Q: The target is human probable carboxypeptidase X1 (CPXM1): TGCPPLGLESLRVSDSRLEASSSQSFGLGPHRGRLNIQSGLEDGDLYDGAWCAEEQDADPWFQVDAGHPTRFSGVITQGRNSVWRYDWVTSYKVQFSNDSRTWWGSRNHSSGMDAVFPANSDPETPVLNLLPEPQVARFIRLLPQTWLQGGAPCLRAEILAC

The starting nanobody, numbered sequentially, is: EVQLLESGGGEVQPGGSLRLSCAASGFTFSSYAISWYRQAPGKQREWVSTIYSGGKTNYAESVKGRFTISRDNAKNTLYLQMSSLRAEDTAVYYCARHGSRSGYAYDYWGQGTLVTVKP

Predicted structure:
Amino acid sequence: TGCPPLGLESLRVSDSRLEASSSQSFGLGPHRGRLNIQSGLEDGDLYDGAWCAEEQDADPWFQVDAGHPTRFSGVITQGRNSVWRYDWVTSYKVQFSNDSRTWWGSRNHSSGMDAVFPANSDPETPVLNLLPEPQVARFIRLLPQTWLQGGAPCLRAEILAC
Amino acid sequence: EVQLLESGGGEVQPGGSLRLSCAASGFTFSSYAISWYRQAPGKQREWVSTIYSGGKTNYAESVKGRFTISRDNAKNTLYLQMSSLRAEDTAVYYCARHGSRSGYAYDYWGQGTLVTVKP
């Protein structure tokens, strides 16, 4: 608690440190998965207001490379800001890694099972989830589990870290 | 099949009012932002106003304070209430649902309804 934002919203975390399992298009890529980012308004705008995985992606994930070992403590998510279509993730899991190859999950300490975090129910309202235990790692992934029925997994995010 | 049908256009005097409607079918209306555009003779189509699925609205500077966009999700209908009309508002008005493809909006447009504001 009380850890500051890592810097997705502020652009301190550069686009090159954001990756995803898939994207519906460039304008819905991981570089758009930043808290409070806003959609373009005109046909010529090449960007929308979220990261969105492809609809057929069975294992969607959004990944942030902090660049060095970092104590992750929480996640804030929003749905998709768009002039065309709203979508949002309704639950997700969180994973960590030091090398982007071997991953471990945030766990519900009392059950020993992977923690599932309740996420969004509208396009704009941010939802904060504190991790049950802060984790020291270089990489963090958000793994959408459920999302708006008939829609796609779309999110904007900020990471809390100290 | 996505369909959008505008109505409510006509002739008015300067300072007058009109209410335009756009009936939508063939998609989940409540999940999409819907916009009004207009095209005056000899000019390019210009954006007028957008209402987002959550109810947020946005307006072109030229119409702020005079036009109000609204939607009725139960009736799948978009509205544009126009007041304090000016000669420069003369145009064919279109409603549009923008596609979600990045870089190339996959627009669905109505046939348009003509608004004429007499000089």
């Amino acid at each position: 608690t009380g850890c500051p934002p890592l810097g997705l919203e502020s652009l301190r975390v550069s686009d090159s440190r954001l990756e995803a399992s898939s994207s519906q298009s460039f304008g819905l890529g991981p570089h758009r998965g930043r808290l409070n980012i806003q959609s373009g308004l005109e046909d010529g705008d090449l960007y929308d207001g979220a990261w969105c995985a492809e609809e057929q992606d069975a294992d969607p994930w959004f990944q942030v490379d902090a660049g060095h070992p970092t104590r992750f403590s929480g996640v804030i998510t929003q749905g998709r800001n768009s002039v065309w279509r709203y979508d949002w993730v309704t639950s997700y899991k969180v994973q960590f890694s030091n090398d982007s190859r071997t991953w471990w999950g945030s766990r519900n300490h009392s059950s020993g099972m992977d923690a599932v975090f309740p996420a969004n129910s509208d396009p704009e309202t941010p939802v904060l989830n504190l991790l049950p235990e802060p984790q020291v790692a270089r990489f963090i992934r958000l793994l959408p589990q459920t999302w708006l029925q008939g829609g796609a997994p779309c999110l904007r995010a900020e990471i809390l870290a100290c | 099949e996505v369909q959008l049908l505008e109505s409510g256009g006509g002739e008015v005097q300067p300072g007058g009012s009109l209410r335009l409607s756009c009936a939508a079918s063939g998609f989940t209306f409540s999940s999409y932002a819907i916009s009004w555009y207009r095209q005056a003779p000899g000019k390019q189509r210009e954006w007028v106003s957008t209402i987002y699925s959550g109810g947020k609205t946005n307006y072109a500077e030229s119409v702020k304070g005079r036009f109000t966009i609204s939607r009725d999700n139960a009736k799948n209908t978009l509205y544009l209430q126009m007041s304090s009309l000016r000669a420069e508002d003369t145009a064919v008005y279109y409603c549009a649902r923008h596609g979600s493809r990045s870089g190339y909006a996959y627009d669905y447009w109505g046939q348009g309804t003509l608004v004429t504001v007499k000089p």

A: Every structure and outcome here comes from computational prediction, with no laboratory measurement.

Q: Is the Ser100Trp/Ser102Arg nanobody expected to keep, gain or lose binding?

A: Likely to stay equally poor. With or without these bulkier CDR3 side chains, the binder has no reliable placement on the target.

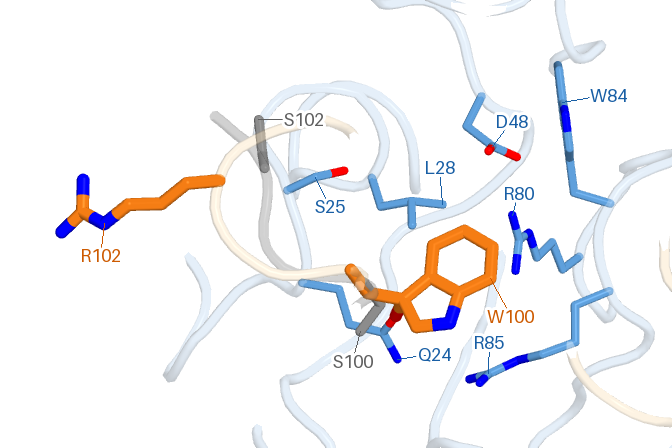
Ser100Trp/Ser102Arg is overlaid near target Arg80, Trp84 and Arg85, with old side chains gray, new ones orange and target residues blue. Only one of the repeated predictions is pictured each time, with dashes for its possible hydrogen bonds; the discussion ignores those that don't recur across predictions.

Q: What happens when the binder carries Ser31His?

A: Predicted binding stays just as weak. An imidazole ring in CDR1 leaves the docking uncertain.

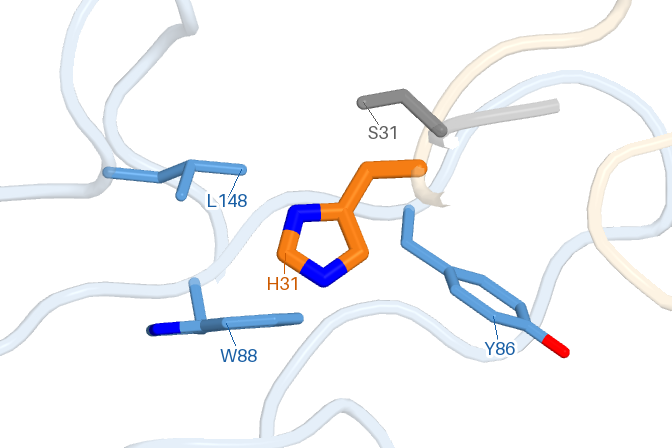
Ser31His is shown with target Tyr86, Trp88 and Leu148.

Q: Up, down or flat: how does Ser100Lys/Arg101Thr/Tyr106Phe affect binding?

A: Flat, as modelled. Shifting CDR3's positive charge and removing a tyrosine hydroxyl yields no dependable interface.

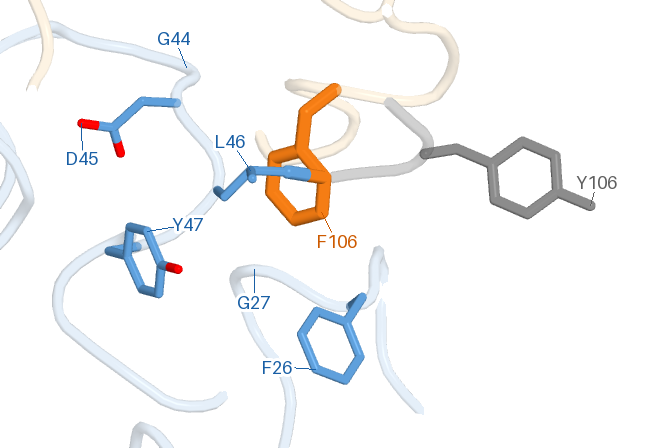
Tyr106Phe is overlaid near target Phe26, Leu46 and Tyr47.

Q: Should Ser100Thr/Arg101Pro/Tyr106Phe keep, gain or lose binding?

A: It is expected to remain poor. Proline can stiffen CDR3, but this candidate's placement is still unresolved.

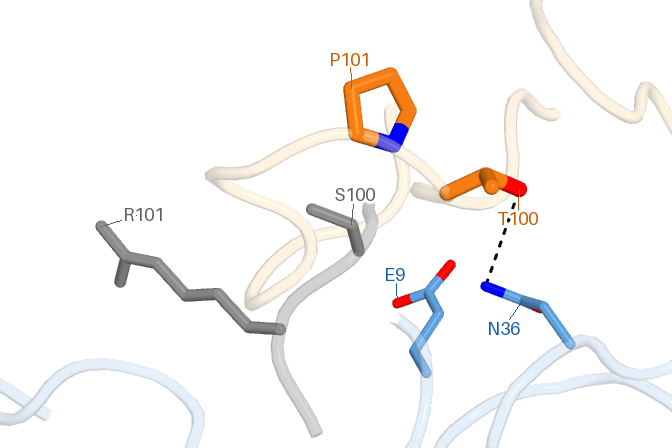
Ser100Thr/Arg101Pro is overlaid near target Glu9 and Asn36.

Q: What happens with Tyr52Trp?

A: Predicted binding stays level and poor. A larger aromatic ring in CDR2 does not settle the binder.

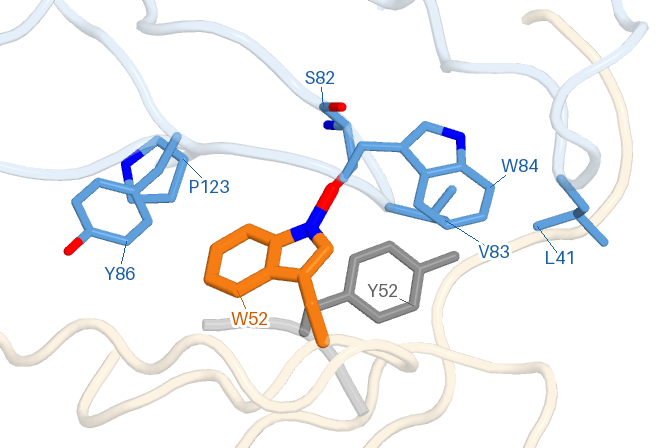
Tyr52Trp is shown with target Leu41, Val83 and Trp84.

Q: Up, down or flat for Ser53Thr/Ser100Tyr?

A: Up, by prediction, making this the parent sequence for further replacements. CDR2 gains a methyl group and CDR3 an aromatic ring, but the docking remains too uncertain to explain the gain.

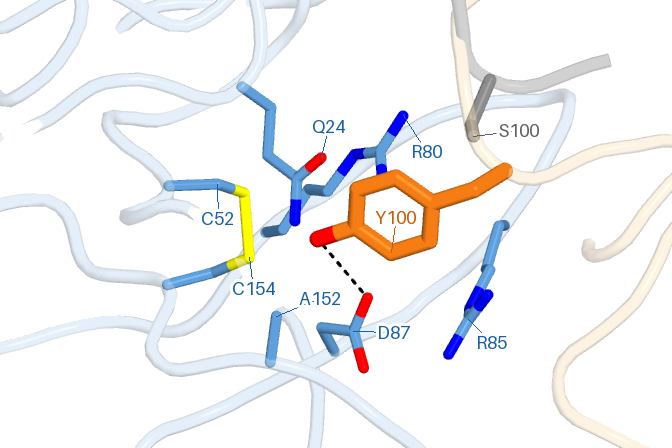
Ser100Tyr is shown with target Gln24, Arg80 and Arg85.

Q: Does adding Ser31His/Arg101Pro keep, gain or lose binding?

A: It is predicted to lose binding, so the parent sequence stays. Neither design docks convincingly, so contacts cannot say why.

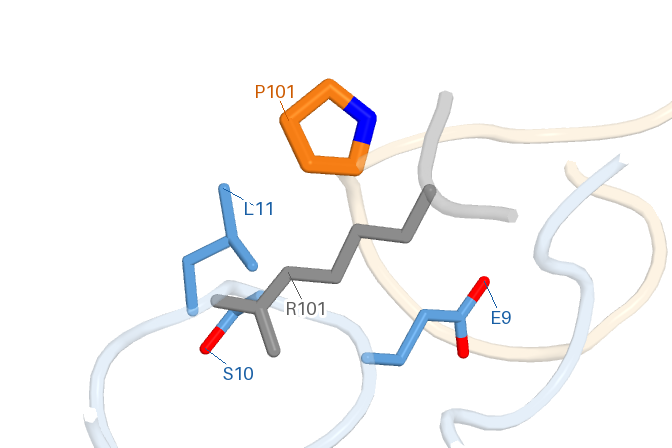
Arg101Pro is overlaid near target Glu9, Ser10 and Leu11.

Q: What happens when the binder carries Thr50Arg?

A: Predicted binding improves greatly, and this becomes the parent sequence. A defined interface now emerges, where CDR2's Arg50 forms a salt bridge with target Asp43 and lies against target Trp84. Arginine plausibly suits this spot because it offers both a positive tip for the carboxylate and a long side chain for the indole, while threonine is short and neutral.

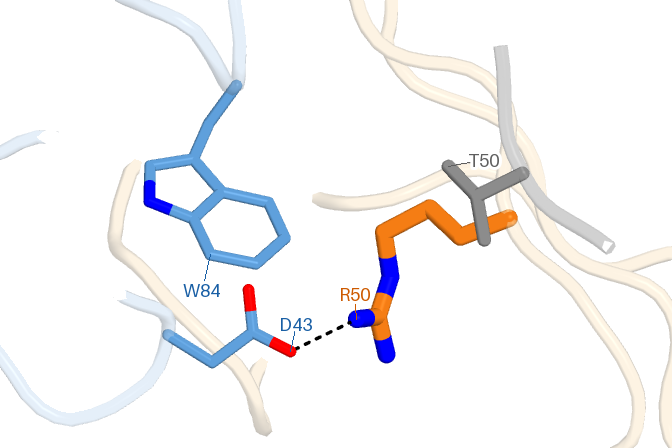
Thr50Arg is shown with target Asp43 and Trp84.

Q: Up, down or flat for Ser31His/Gly99Asp?

A: About flat in the prediction, so neither is kept. His31 retains serine's backbone hydrogen bond with target Tyr86 and adds packing against that residue and target Trp88. In CDR3, Gly99 only grazes target Arg85, and Asp99 finds no steady partner despite its complementary charge.

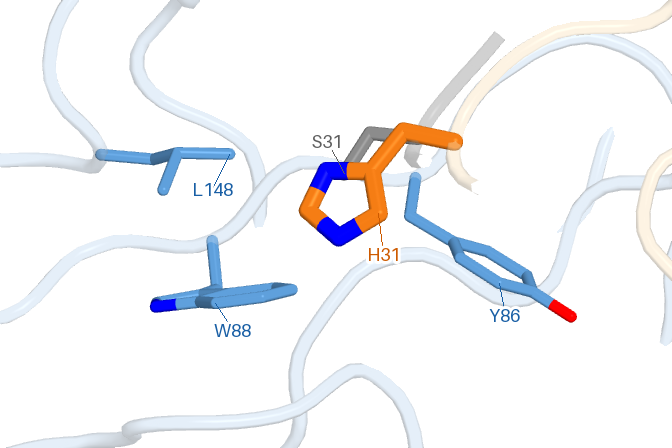
Ser31His is shown beside target Tyr86, Trp88 and Leu148.

Q: Is Gly103Val expected to keep, gain or lose binding?

A: Likely to keep it, leaving the parent sequence unchanged. Valine in CDR3 rests against target Asp43 and Trp84, which glycine only brushes. Hydrogen bonds appear elsewhere, while binder Thr53 loses its packing with Trp84, so the changes may offset each other.

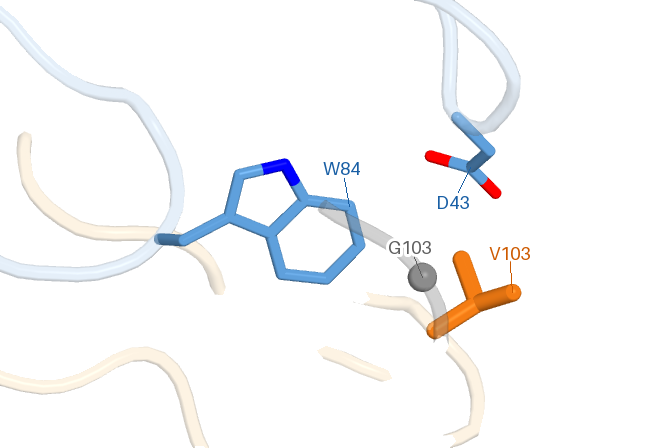
Gly103Val is shown with target Asp43 and Trp84.

Q: What happens with Ser31His alone on this parent sequence?

A: Predicted binding stays about level, and the candidate is set aside. Histidine preserves the backbone bond and touches target Tyr86, Trp88 and Leu148, while binder Thr53 loses packing against target Trp84 and Arg85. More local contact need not mean a better interface.

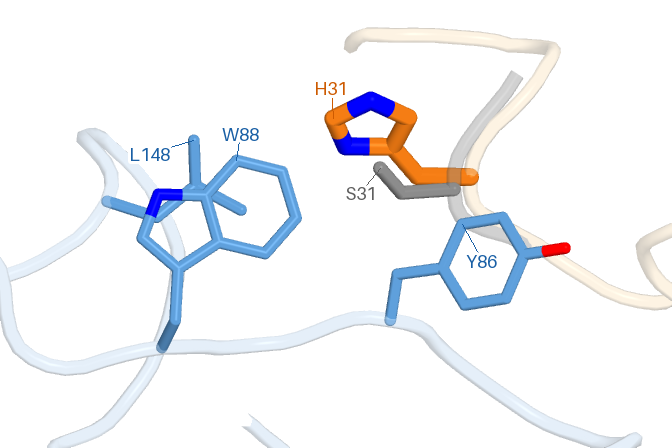
Ser31His appears with target Tyr86, Trp88 and Leu148.

Q: Up, down or flat for Ser31His/Ala105Asp?

A: Up, as computed, and both carry forward. His31 again adds packing with target Tyr86 and Trp88. Since histidine alone changes little, Asp105 in CDR3 seems to matter, at least alongside it. The contacts do not explain how, as neither alanine nor aspartate there steadily touches the target.

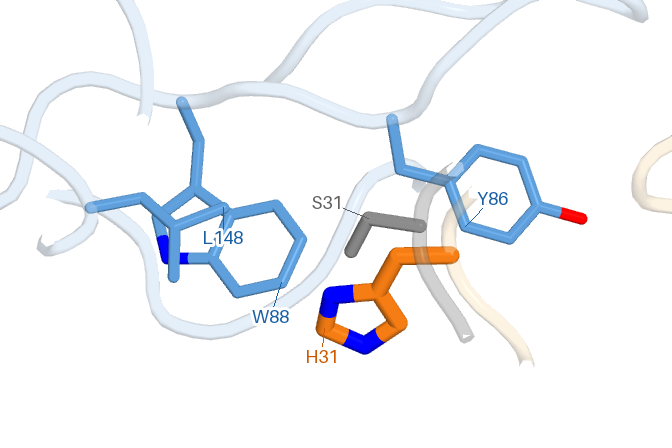
Ser31His is drawn with target Tyr86, Trp88 and Leu148.

Q: Should Thr53Ile/Lys56Trp/Gly103Met/Tyr104His keep, gain or lose binding?

A: A large loss is predicted, so the parent sequence stands. The binder no longer has a credible placement. In the parent sequence, Thr53 hydrogen-bonds to the backbone of target Ser82 and Val83, and Lys56 to that of target Leu41, while Gly103 and Tyr104 hardly reach the target. Losing threonine's hydroxyl and crowding CDR2 may be responsible, though no replacement is isolated.

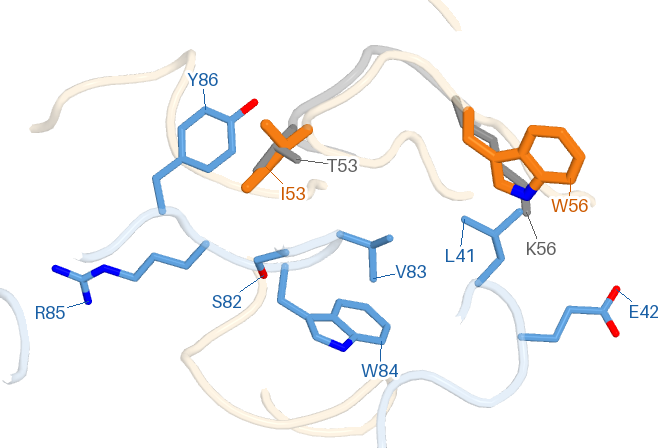
Thr53Ile/Lys56Trp is shown with target Leu41, Ser82, Val83 and Trp84.

Q: What happens with Lys56Arg/Asn58Lys/Gly99Glu/Arg101Pro/Ser102Arg?

A: Predicted binding improves, and all five enter the parent sequence. In CDR2, Arg56 keeps the bond to target Leu41's backbone, and Lys58 turns asparagine's hydrogen bond with target Asp43 into a salt bridge. In CDR3, Glu99 forms a salt bridge with target Arg85, where glycine offers a backbone hydrogen bond.

Pro101 trades arginine's bond to target Gln24's backbone for packing against target Trp84. Arg102 gives up serine's bond to target Asp48 and only skims the surface. Better charge pairing is a plausible explanation, but the credit belongs to the group: Pro101 and Arg102 also occur in earlier candidates that bring no gain.

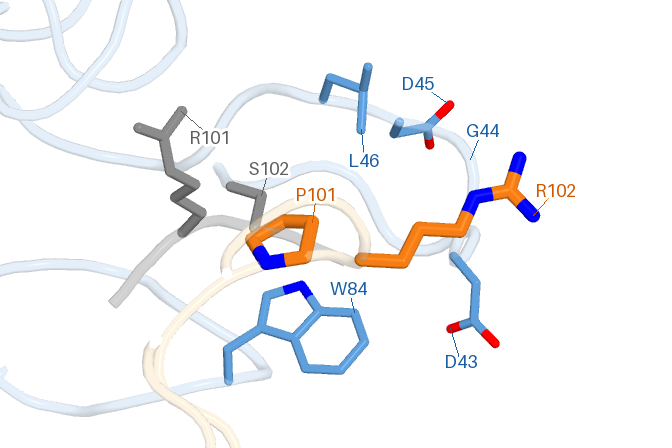
Arg101Pro/Ser102Arg is overlaid near target Asp43, Gly44, Leu46 and Trp84.

Q: Up, down or flat for Glu99Asp/Asp105Glu/Tyr106Phe?

A: Roughly flat, as modelled, so none is adopted. The shorter Asp99 still pairs with target Arg85 in this background, and binder positions 105 and 106 have no steady target contact before or after.

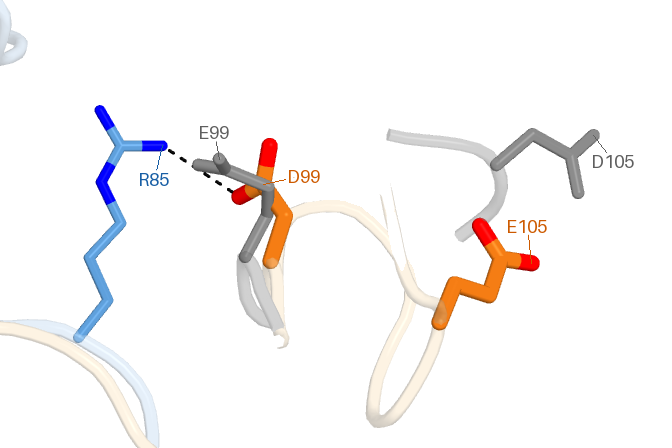
Glu99Asp/Asp105Glu is shown with target Arg85.

Q: Is Tyr32Asp/Thr53Ser expected to keep, gain or lose binding?

A: Likely to lose it, so the parent sequence is retained. In CDR1, Asp32 swaps tyrosine's packing against target Arg85 for a salt bridge. Ser53 keeps threonine's hydrogen bonds but, lacking the methyl group, no longer nestles against target Val83 and Trp84. Binder Arg56 and Lys58 also lose their bonds to target Leu41 and Asp43. New charge pairing apparently cannot repay these losses, though neither replacement can be blamed alone.

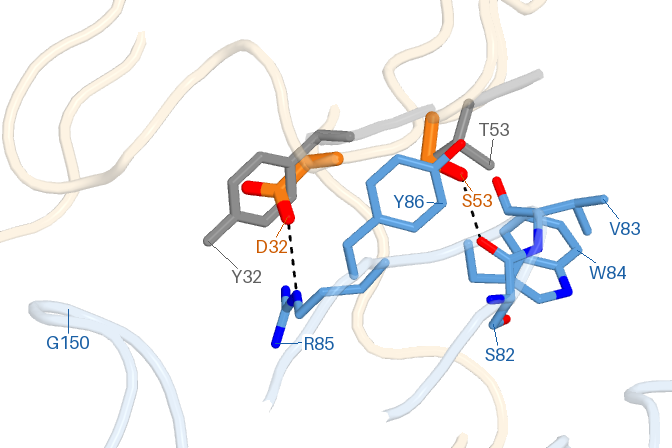
Tyr32Asp/Thr53Ser is shown with target Ser82, Val83, Trp84, Arg85 and Tyr86.

Q: Which design is best overall?

A: The one carrying Ser31His/Thr50Arg/Ser53Thr/Lys56Arg/Asn58Lys/Gly99Glu/Ser100Tyr/Arg101Pro/Ser102Arg/Ala105Asp. It is predicted to bind far better than the start, with moderate confidence in its interface.

Its sequence is: EVQLLESGGGEVQPGGSLRLSCAASGFTFSHYAISWYRQAPGKQREWVSRIYTGGRTKYAESVKGRFTISRDNAKNTLYLQMSSLRAEDTAVYYCARHEYPRGYDYDYWGQGTLVTVKP

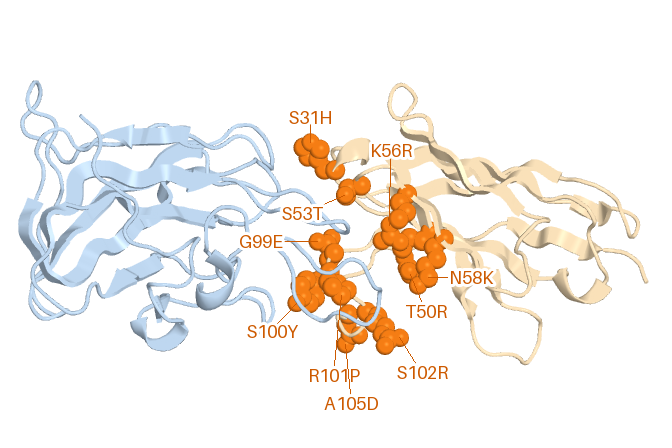
The final complex shows the target in pale blue, the binder in pale orange and side chains differing from the start as orange spheres.

Q: What does this target want from a binder?

A: The predictions favor gripping the target's Ser82 to Tyr86 loop while pairing charges with its Asp43 and Arg85. Binder Arg50 has the clearest support, meeting both Asp43 and Trp84 on the target. With less direct evidence, they favor a positive binder residue at 58 for Asp43, an acidic one at 99 for Arg85, and lysine or arginine at 56 for target Leu41's backbone.

Threonine at binder position 53 supplies both a hydroxyl and compact packing. Binder Ala33, Tyr52, His98 and Pro101 surround target Trp84, while binder His31, Tyr32 and Tyr100 lay rings against target Tyr86, Arg85 and Leu28, respectively.

Judging from combined replacements, the predictions disfavor bulky hydrophobic residues at binder positions 53 and 56, and giving up packing at 32 and 53, even in exchange for a salt bridge.